Student: What is the target, and where is its site?

Tutor: It is a ParB/Sulfiredoxin domain-containing protein from Alphaproteobacteria. The site spans helices, strands and loops, mixing hydrophobic, polar and charged side chains. None of these binders has been made or assayed, so all structures and outcomes are predictions.

Student: The target sequence is: MNRQERRKANRGKPKVLATIRREIFTTTNLGDKEVHLDVGRMREWAEKHIEPQKMQIVAEHVKWLVEGGTVTQDRVMGYTINQIPKPILVCEHPEGLGDEIVDGNHTYVAMALSWAQAVQVGLAAPSDTPFVVGYGLTPEQWRPFVVPASQLRKRG

The starting nanobody, numbered sequentially along its chain, is: DVQLVESGGGLVQPGGSLRLSCAYSGSISSIRFMDWYRQAPGKERELVAGITIGYNGGADSTNYADSVKGRFTISRDSAKNTVYLQMNSLKPEDTAVYYCNALRVTPLSAEDYWGQGTQVTVSS

Backbone model:
Amino acid sequence: MNRQERRKANRGKPKVLATIRREIFTTTNLGDKEVHLDVGRMREWAEKHIEPQKMQIVAEHVKWLVEGGTVTQDRVMGYTINQIPKPILVCEHPEGLGDEIVDGNHTYVAMALSWAQAVQVGLAAPSDTPFVVGYGLTPEQWRPFVVPASQLRKRG
Amino acid sequence: DVQLVESGGGLVQPGGSLRLSCAYSGSISSIRFMDWYRQAPGKERELVAGITIGYNGGADSTNYADSVKGRFTISRDSAKNTVYLQMNSLKPEDTAVYYCNALRVTPLSAEDYWGQGTQVTVSS
């Protein structure tokens, strides 16, 4: 899709359609600049076009999410008991410098903590590694869901 | 790759102070933890102090080994890509080679990078 076609598509949408709230995830971890991703639309696309896969949980990433305050233990406990979590969304960095969870950070941590508790009480073996199910999106796949910052700001 | 360069070591009298620096460069966007370790002769390498880099511009958090709490302060200047270890009230038992460590962490991987170390000697 070229630049002209994207601009025409955006201009052709009535204001009535804009009453639907977007689920926007904002990060600086997918490039040199801040990006805003429409993760609601991304999830709808991923569910139709790619297969979810097992992703091994990295303990150091769990530590980072918890110590940084992004994920709190109280919120994670709301996810853990008798729930089958939906797959997380993971975007690949364009230069291979590290992937980003754009939806499902609480699920990622919840699975890690549930596993640690199961090991502690003898319901799981320490030798088994915890995993989460997720959709992995390449840059070609997630770039169409970038929302320009100009569409997020109020007009002066 | 990530490159780490330590500096600031040296010889100091008990009760003295030193400030160590660790300049980091390269592909640093996924570095989530910056730590100082030390290794005294005949001993295992031990964690001294660490910084957890805040998510999406949030505040960094710090942690310290019990043996250095109240005497050492770790800090980070993100504009200079440098981590510091301010060491006050130095004791002979602080004598060691001090190493800077950076940990790149993603949801799918973790990887350590180490500097070459800088010698700190506390002696009368």

What does the first step, S30T+Y55T+R104H, do to this binder?

Tutor: It is predicted to impair binding. It adds a methyl group in CDR1, removes an aromatic ring in CDR2 and replaces a long cation in CDR3. Neither design has a reliable placement on the target, so contacts cannot explain the difference.

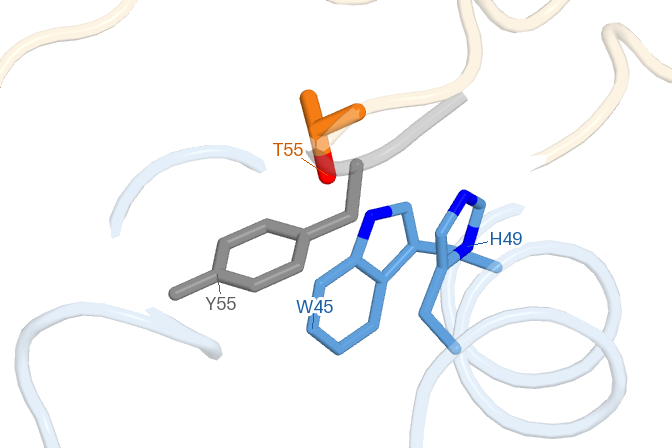
Y55T near target W45 and H49, with the old binder laid onto the new pose (old side chain gray, new orange, target residues blue). The close-ups each come from a single predicted structure, whose polar contacts are dashed; the text follows the consensus of the predictions, so the two can differ.

Student: Back on the starting design, what about G54L+Y55D+V105E?

Tutor: Predicted binding is weaker. CDR2 loses a flexible glycine, and CDR2 and CDR3 each gain an acid, but the pose is still too uncertain to assign a cause.

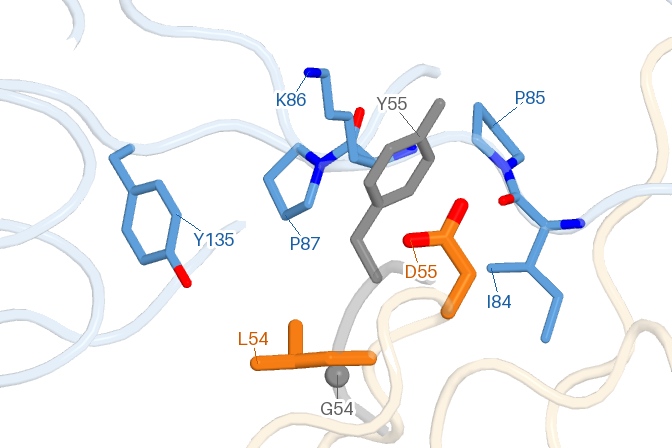
Y55D and G54L near target I84, K86 and Y135, with the old binder laid onto the new pose.

Student: And G58K alone?

Tutor: The predicted effect is negative. Lysine brings charge and bulk to CDR2 and restricts its backbone more than glycine does. Any of these might matter, with no dependable contacts to decide among them.

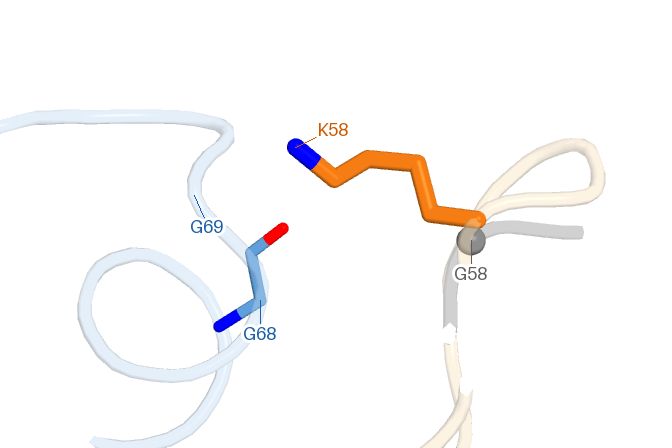
G58K near target G68 and G69.

Student: How does V105P+T106S+E111T fare in CDR3?

Tutor: It is predicted to impair binding, so the start remains the running best. Proline constrains the loop, serine drops a methyl group and threonine removes a charge. How this variant meets the target is unresolved.

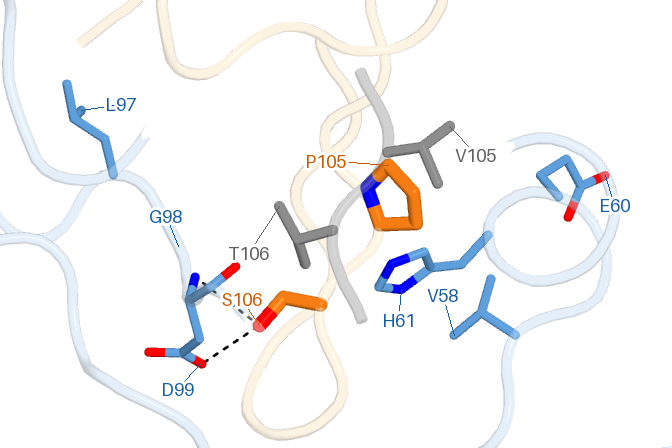
T106S and V105P near target E60, H61 and G98.

Student: What about R32L+G54M+P107N?

Tutor: Predicted binding is weaker than for the start. CDR1 and CDR2 become more hydrophobic and CDR3 loses a rigid proline, again without a trustworthy pose to interpret.

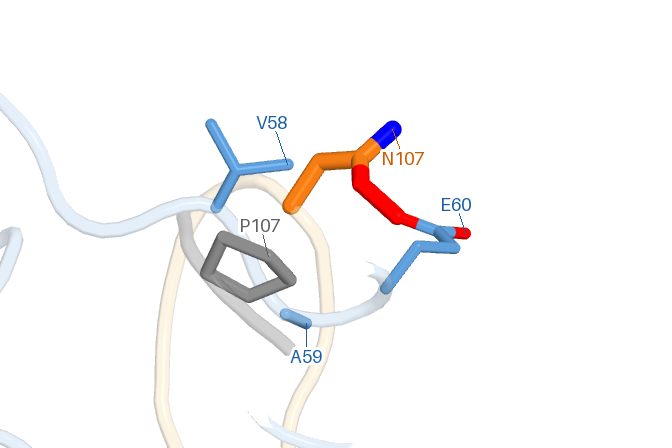
P107N near target V58, A59 and E60, with the old binder laid onto the new pose.

Student: What happens with V105T?

Tutor: It is predicted to improve binding greatly, and becomes the running best. The binder now has a well-defined pose, in which T105 in CDR3 rests against target E60 and H61 and hydrogen-bonds to H61. Threonine keeps valine's branched shape but swaps a methyl for a hydroxyl, which plausibly suits this polar stretch of helix. Since it is the only substitution, it gets the credit.

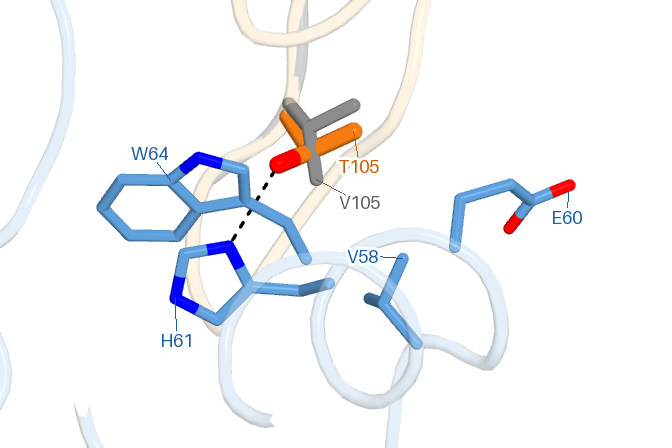
V105T beside target V58, E60, H61 and W64.

Student: With T105 carried forward, what does L108N do?

Tutor: The predicted effect is strongly negative. L108 in CDR3 lies against target M55, and with asparagine the pose becomes uncertain. The side chains are similar in size, which suggests that a polar amide is a poor partner for this hydrophobic spot.

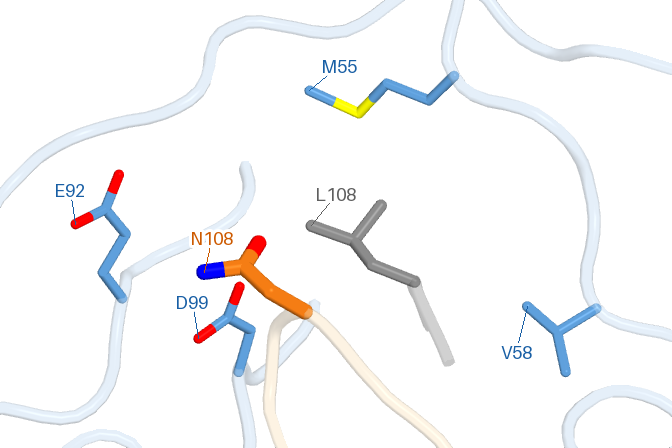
L108N near target M55, V58 and D99, with the variant laid onto the earlier pose.

Student: And R104F+T106A+S109D?

Tutor: Predicted binding is much weaker, with no reliable placement. In the running best, these CDR3 residues meet the target modestly: R104 grazes L97, T106 sits against G98, and S109 brushes V58. Removing a cation while adding an acid may be unfavorable at a site rich in carboxylates, but the substitutions cannot be separated.

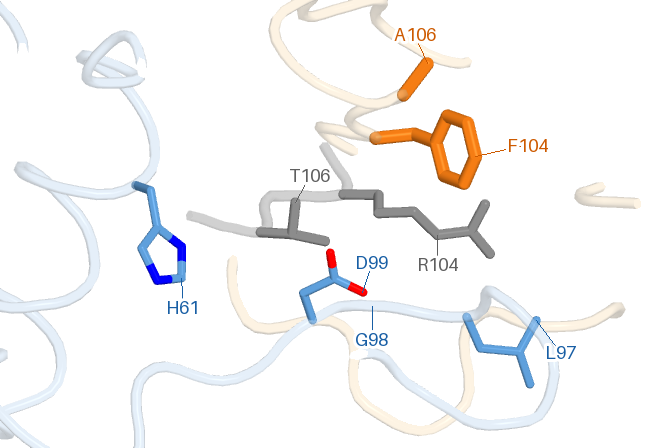
T106A and R104F near target L97, G98 and D99, with the variant laid onto the earlier pose.

Student: What about T52P in CDR2?

Tutor: It is predicted to impair binding severely. Binder T52 both touches and hydrogen-bonds to target E67. Proline has no hydroxyl or backbone NH to donate a bond and may also distort the loop, either of which could explain why the pose is no longer dependable.

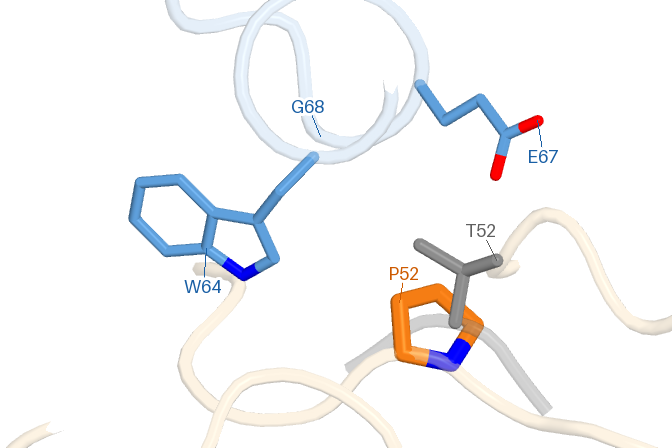
T52P beside target W64, E67 and G68.

Student: How does S29N+S30N+T106G turn out?

Tutor: The predicted effect is positive, and all three substitutions are kept. In CDR1, binder N29 packs against target L97, which serine only skims. Binder N30 retains the hydrogen bond to the L97 backbone, adds bonds to the backbones of target N29 and G98, and leans on target N29. The longer amides seem to reach groups that serine cannot.

In CDR3, G106 trades threonine's packing against target G98 for glancing contacts with V58, H61 and D99, while the unchanged binder R104 settles against target L97. The gain belongs to the combination.

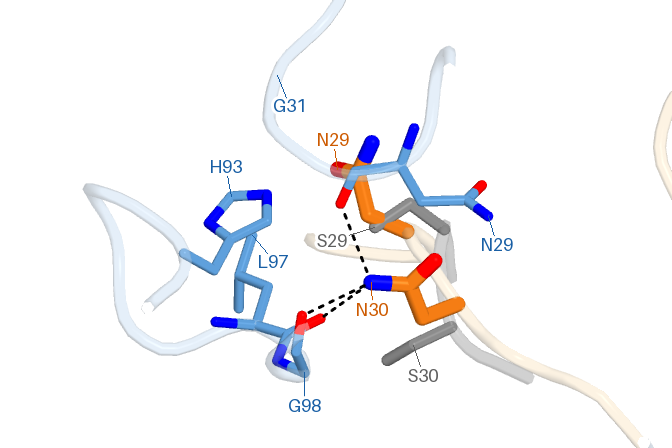
S30N and S29N beside target N29, L97 and G98.

Student: From that running best, what does R104Q do?

Tutor: Predicted binding is far weaker, and the placement becomes unclear. Glutamine is shorter than arginine and neutral, so it may lose both the packing against target L97 and a general attraction to the acidic site.

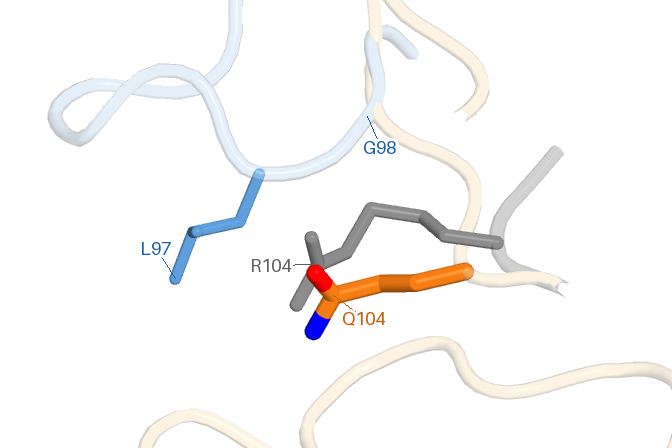
R104Q near target L97 and G98, with the variant laid onto the earlier pose.

Student: And N30H+T105R+S109F?

Tutor: The predicted effect is sharply negative, leaving no convincing pose. The step replaces binder N30, which bonds to the target backbone, and T105, which bonds to target H61. It also puts a ring where binder S109 just reaches target V58. All the new side chains are larger, so crowding and lost hydrogen bonds are both plausible.

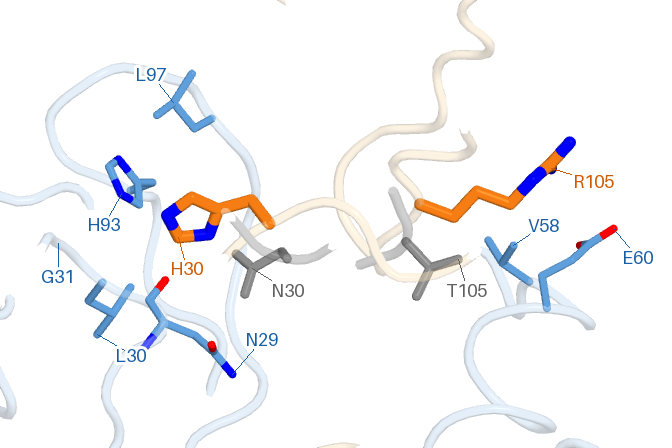
N30H and T105R near target N29, E60 and L97.

Student: What about R32K+F33L+Y55R?

Tutor: Predicted binding is much stronger, making this the running best. In CDR1, K32 keeps arginine's contact with target W64, adds H61 and forms a salt bridge with E100. L33 lies against target E60 and W64, whereas phenylalanine meets K63 and W64. In CDR2, R55 gives up tyrosine's contact with target T70 and its backbone bond to G68, but keeps W64, gains F25 and also pairs with E100.

Nearby, binder N29 shifts from target L97 to T28, N29 and G31, and binder N30 loses its bonds to target N29 and G98. Placing cations around E100 while still covering W64 probably outweighs those losses, though no substitution is isolated.

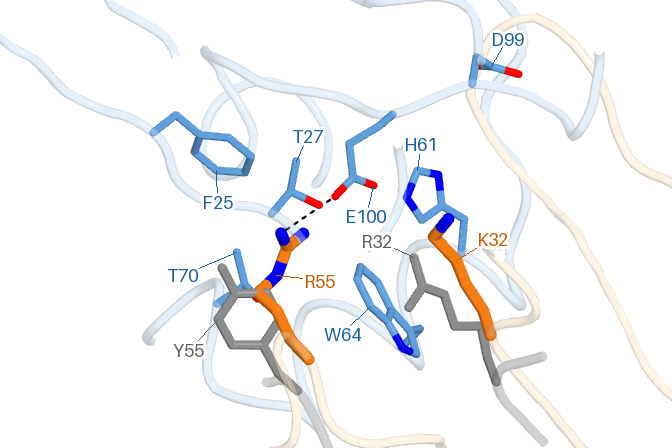
Y55R and R32K beside target F25, H61, W64 and E100.

Student: Keeping those, what does T52Y+L103I+G106R do?

Tutor: It is predicted to impair binding greatly, and the pose turns uncertain. In the running best, binder T52 touches target W64 and bonds to E67, L103 in CDR3 rests on target E60, and the G106 backbone now bonds to target Q56. Tyrosine and arginine may be too big for their positions, while isoleucine moves a branch closer to the backbone.

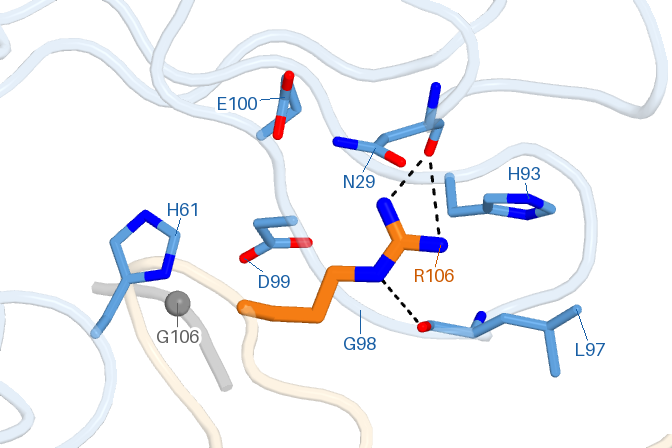
G106R near target H61, L97, D99 and E100.

Student: And T105V+G106K+A110H, all in CDR3?

Tutor: Predicted binding is far weaker, without a settled pose. Binder T105 now only packs against target H61, and G106 and A110 lie by target Q56, the alanine barely in contact. Restoring valine reverses an earlier gain, so it is a suspect, but the bulk of lysine or histidine could also disturb the loop.

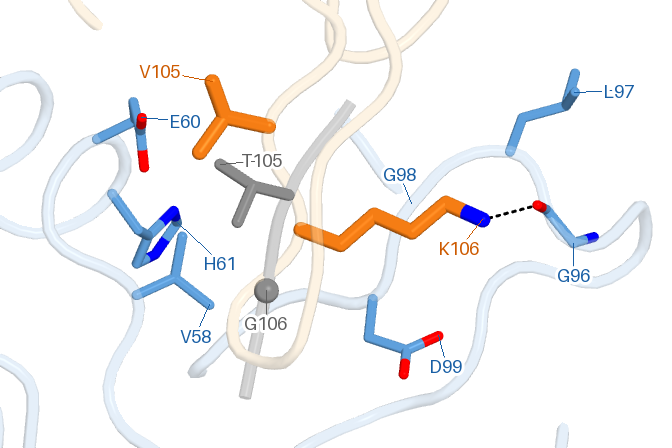
G106K and T105V near target E60, H61 and D99.

Student: What comes of K32R+L33E+P107F?

Tutor: The predicted effect is strongly negative, and no clear placement remains. P107 in CDR3 nestles among target M55, H61, I88, V90, I101 and Y108, and shares a backbone hydrogen bond with Q56. Phenylalanine may overfill that pocket. L33E puts an acid where leucine meets target E60, inviting repulsion, and K32R keeps the charge but may alter the salt bridge to target E100.

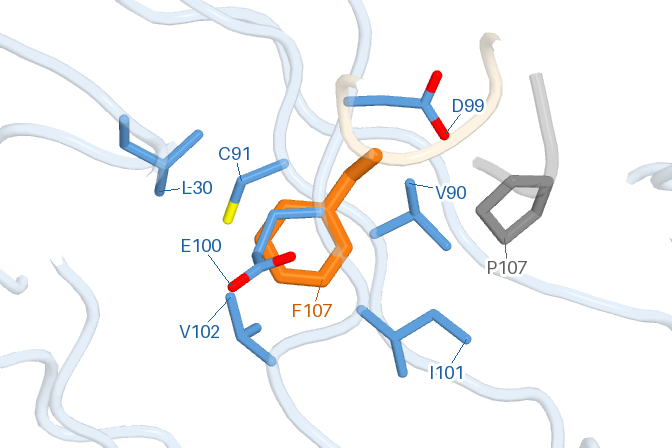
P107F near target V90, D99 and I101, with the variant laid onto the earlier pose.

Student: What about N29Q+R55M+R104L?

Tutor: It is predicted to impair binding heavily, with the pose again unreliable. Binder N29 bonds to target H93 and the backbones of T28 and G31, an arrangement glutamine may be too long for. Methionine cannot reproduce R55's salt bridge with target E100, and leucine may fit target L97 and G98 less well than R104 does. Their separate costs are unknown.

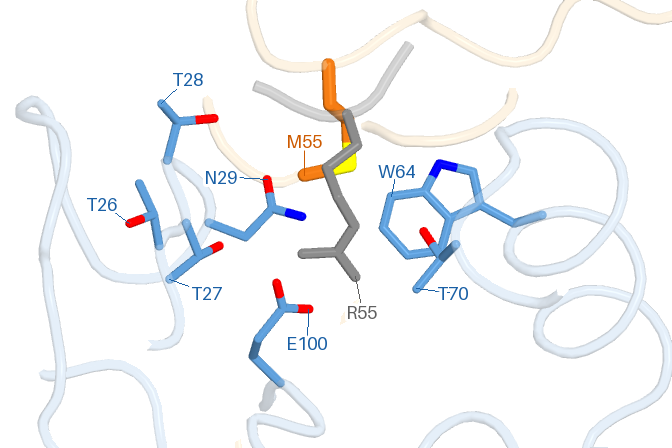
R55M near target T27, W64 and E100, with the variant laid onto the earlier pose.

Student: Which design is best overall?

Tutor: The one carrying S29N+S30N+R32K+F33L+Y55R+V105T+T106G. Its predicted binding is far stronger than the start's, and its interface is modelled with confidence. Its sequence is: DVQLVESGGGLVQPGGSLRLSCAYSGSINNIKLMDWYRQAPGKERELVAGITIGRNGGADSTNYADSVKGRFTISRDSAKNTVYLQMNSLKPEDTAVYYCNALRTGPLSAEDYWGQGTQVTVSS

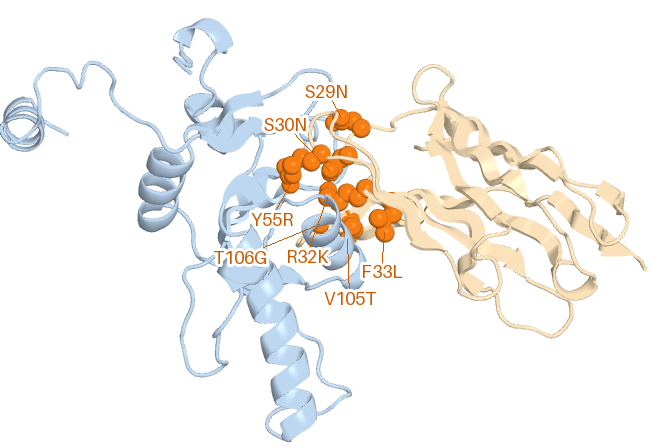
The whole final complex, with the target pale blue, the binder pale orange and side chains that differ from the start as orange spheres.

Student: So what does this target want from a binder?

Tutor: In CDR3, the predictions favor a small polar threonine at 105 against target H61, a hydrophobic leucine at 108 on M55, and a long, positive arginine at 104 along L97. In CDR2, they favor threonine at 52 bonding to target E67. Each has support from a single substitution.

Combined substitutions support the rest: binder K32 and R55 flanking target W64 and pairing with E100, leucine at 33 beside that tryptophan, asparagines at 29 and 30 bonding to the target backbone, glycine at 106, and a compact proline at 107 in the largely hydrophobic pocket.

The predictions argue against bulky replacements at binder positions 105 to 107, proline at 52, a polar amide at 108, and adding acids or removing cations where the binder faces this acidic site.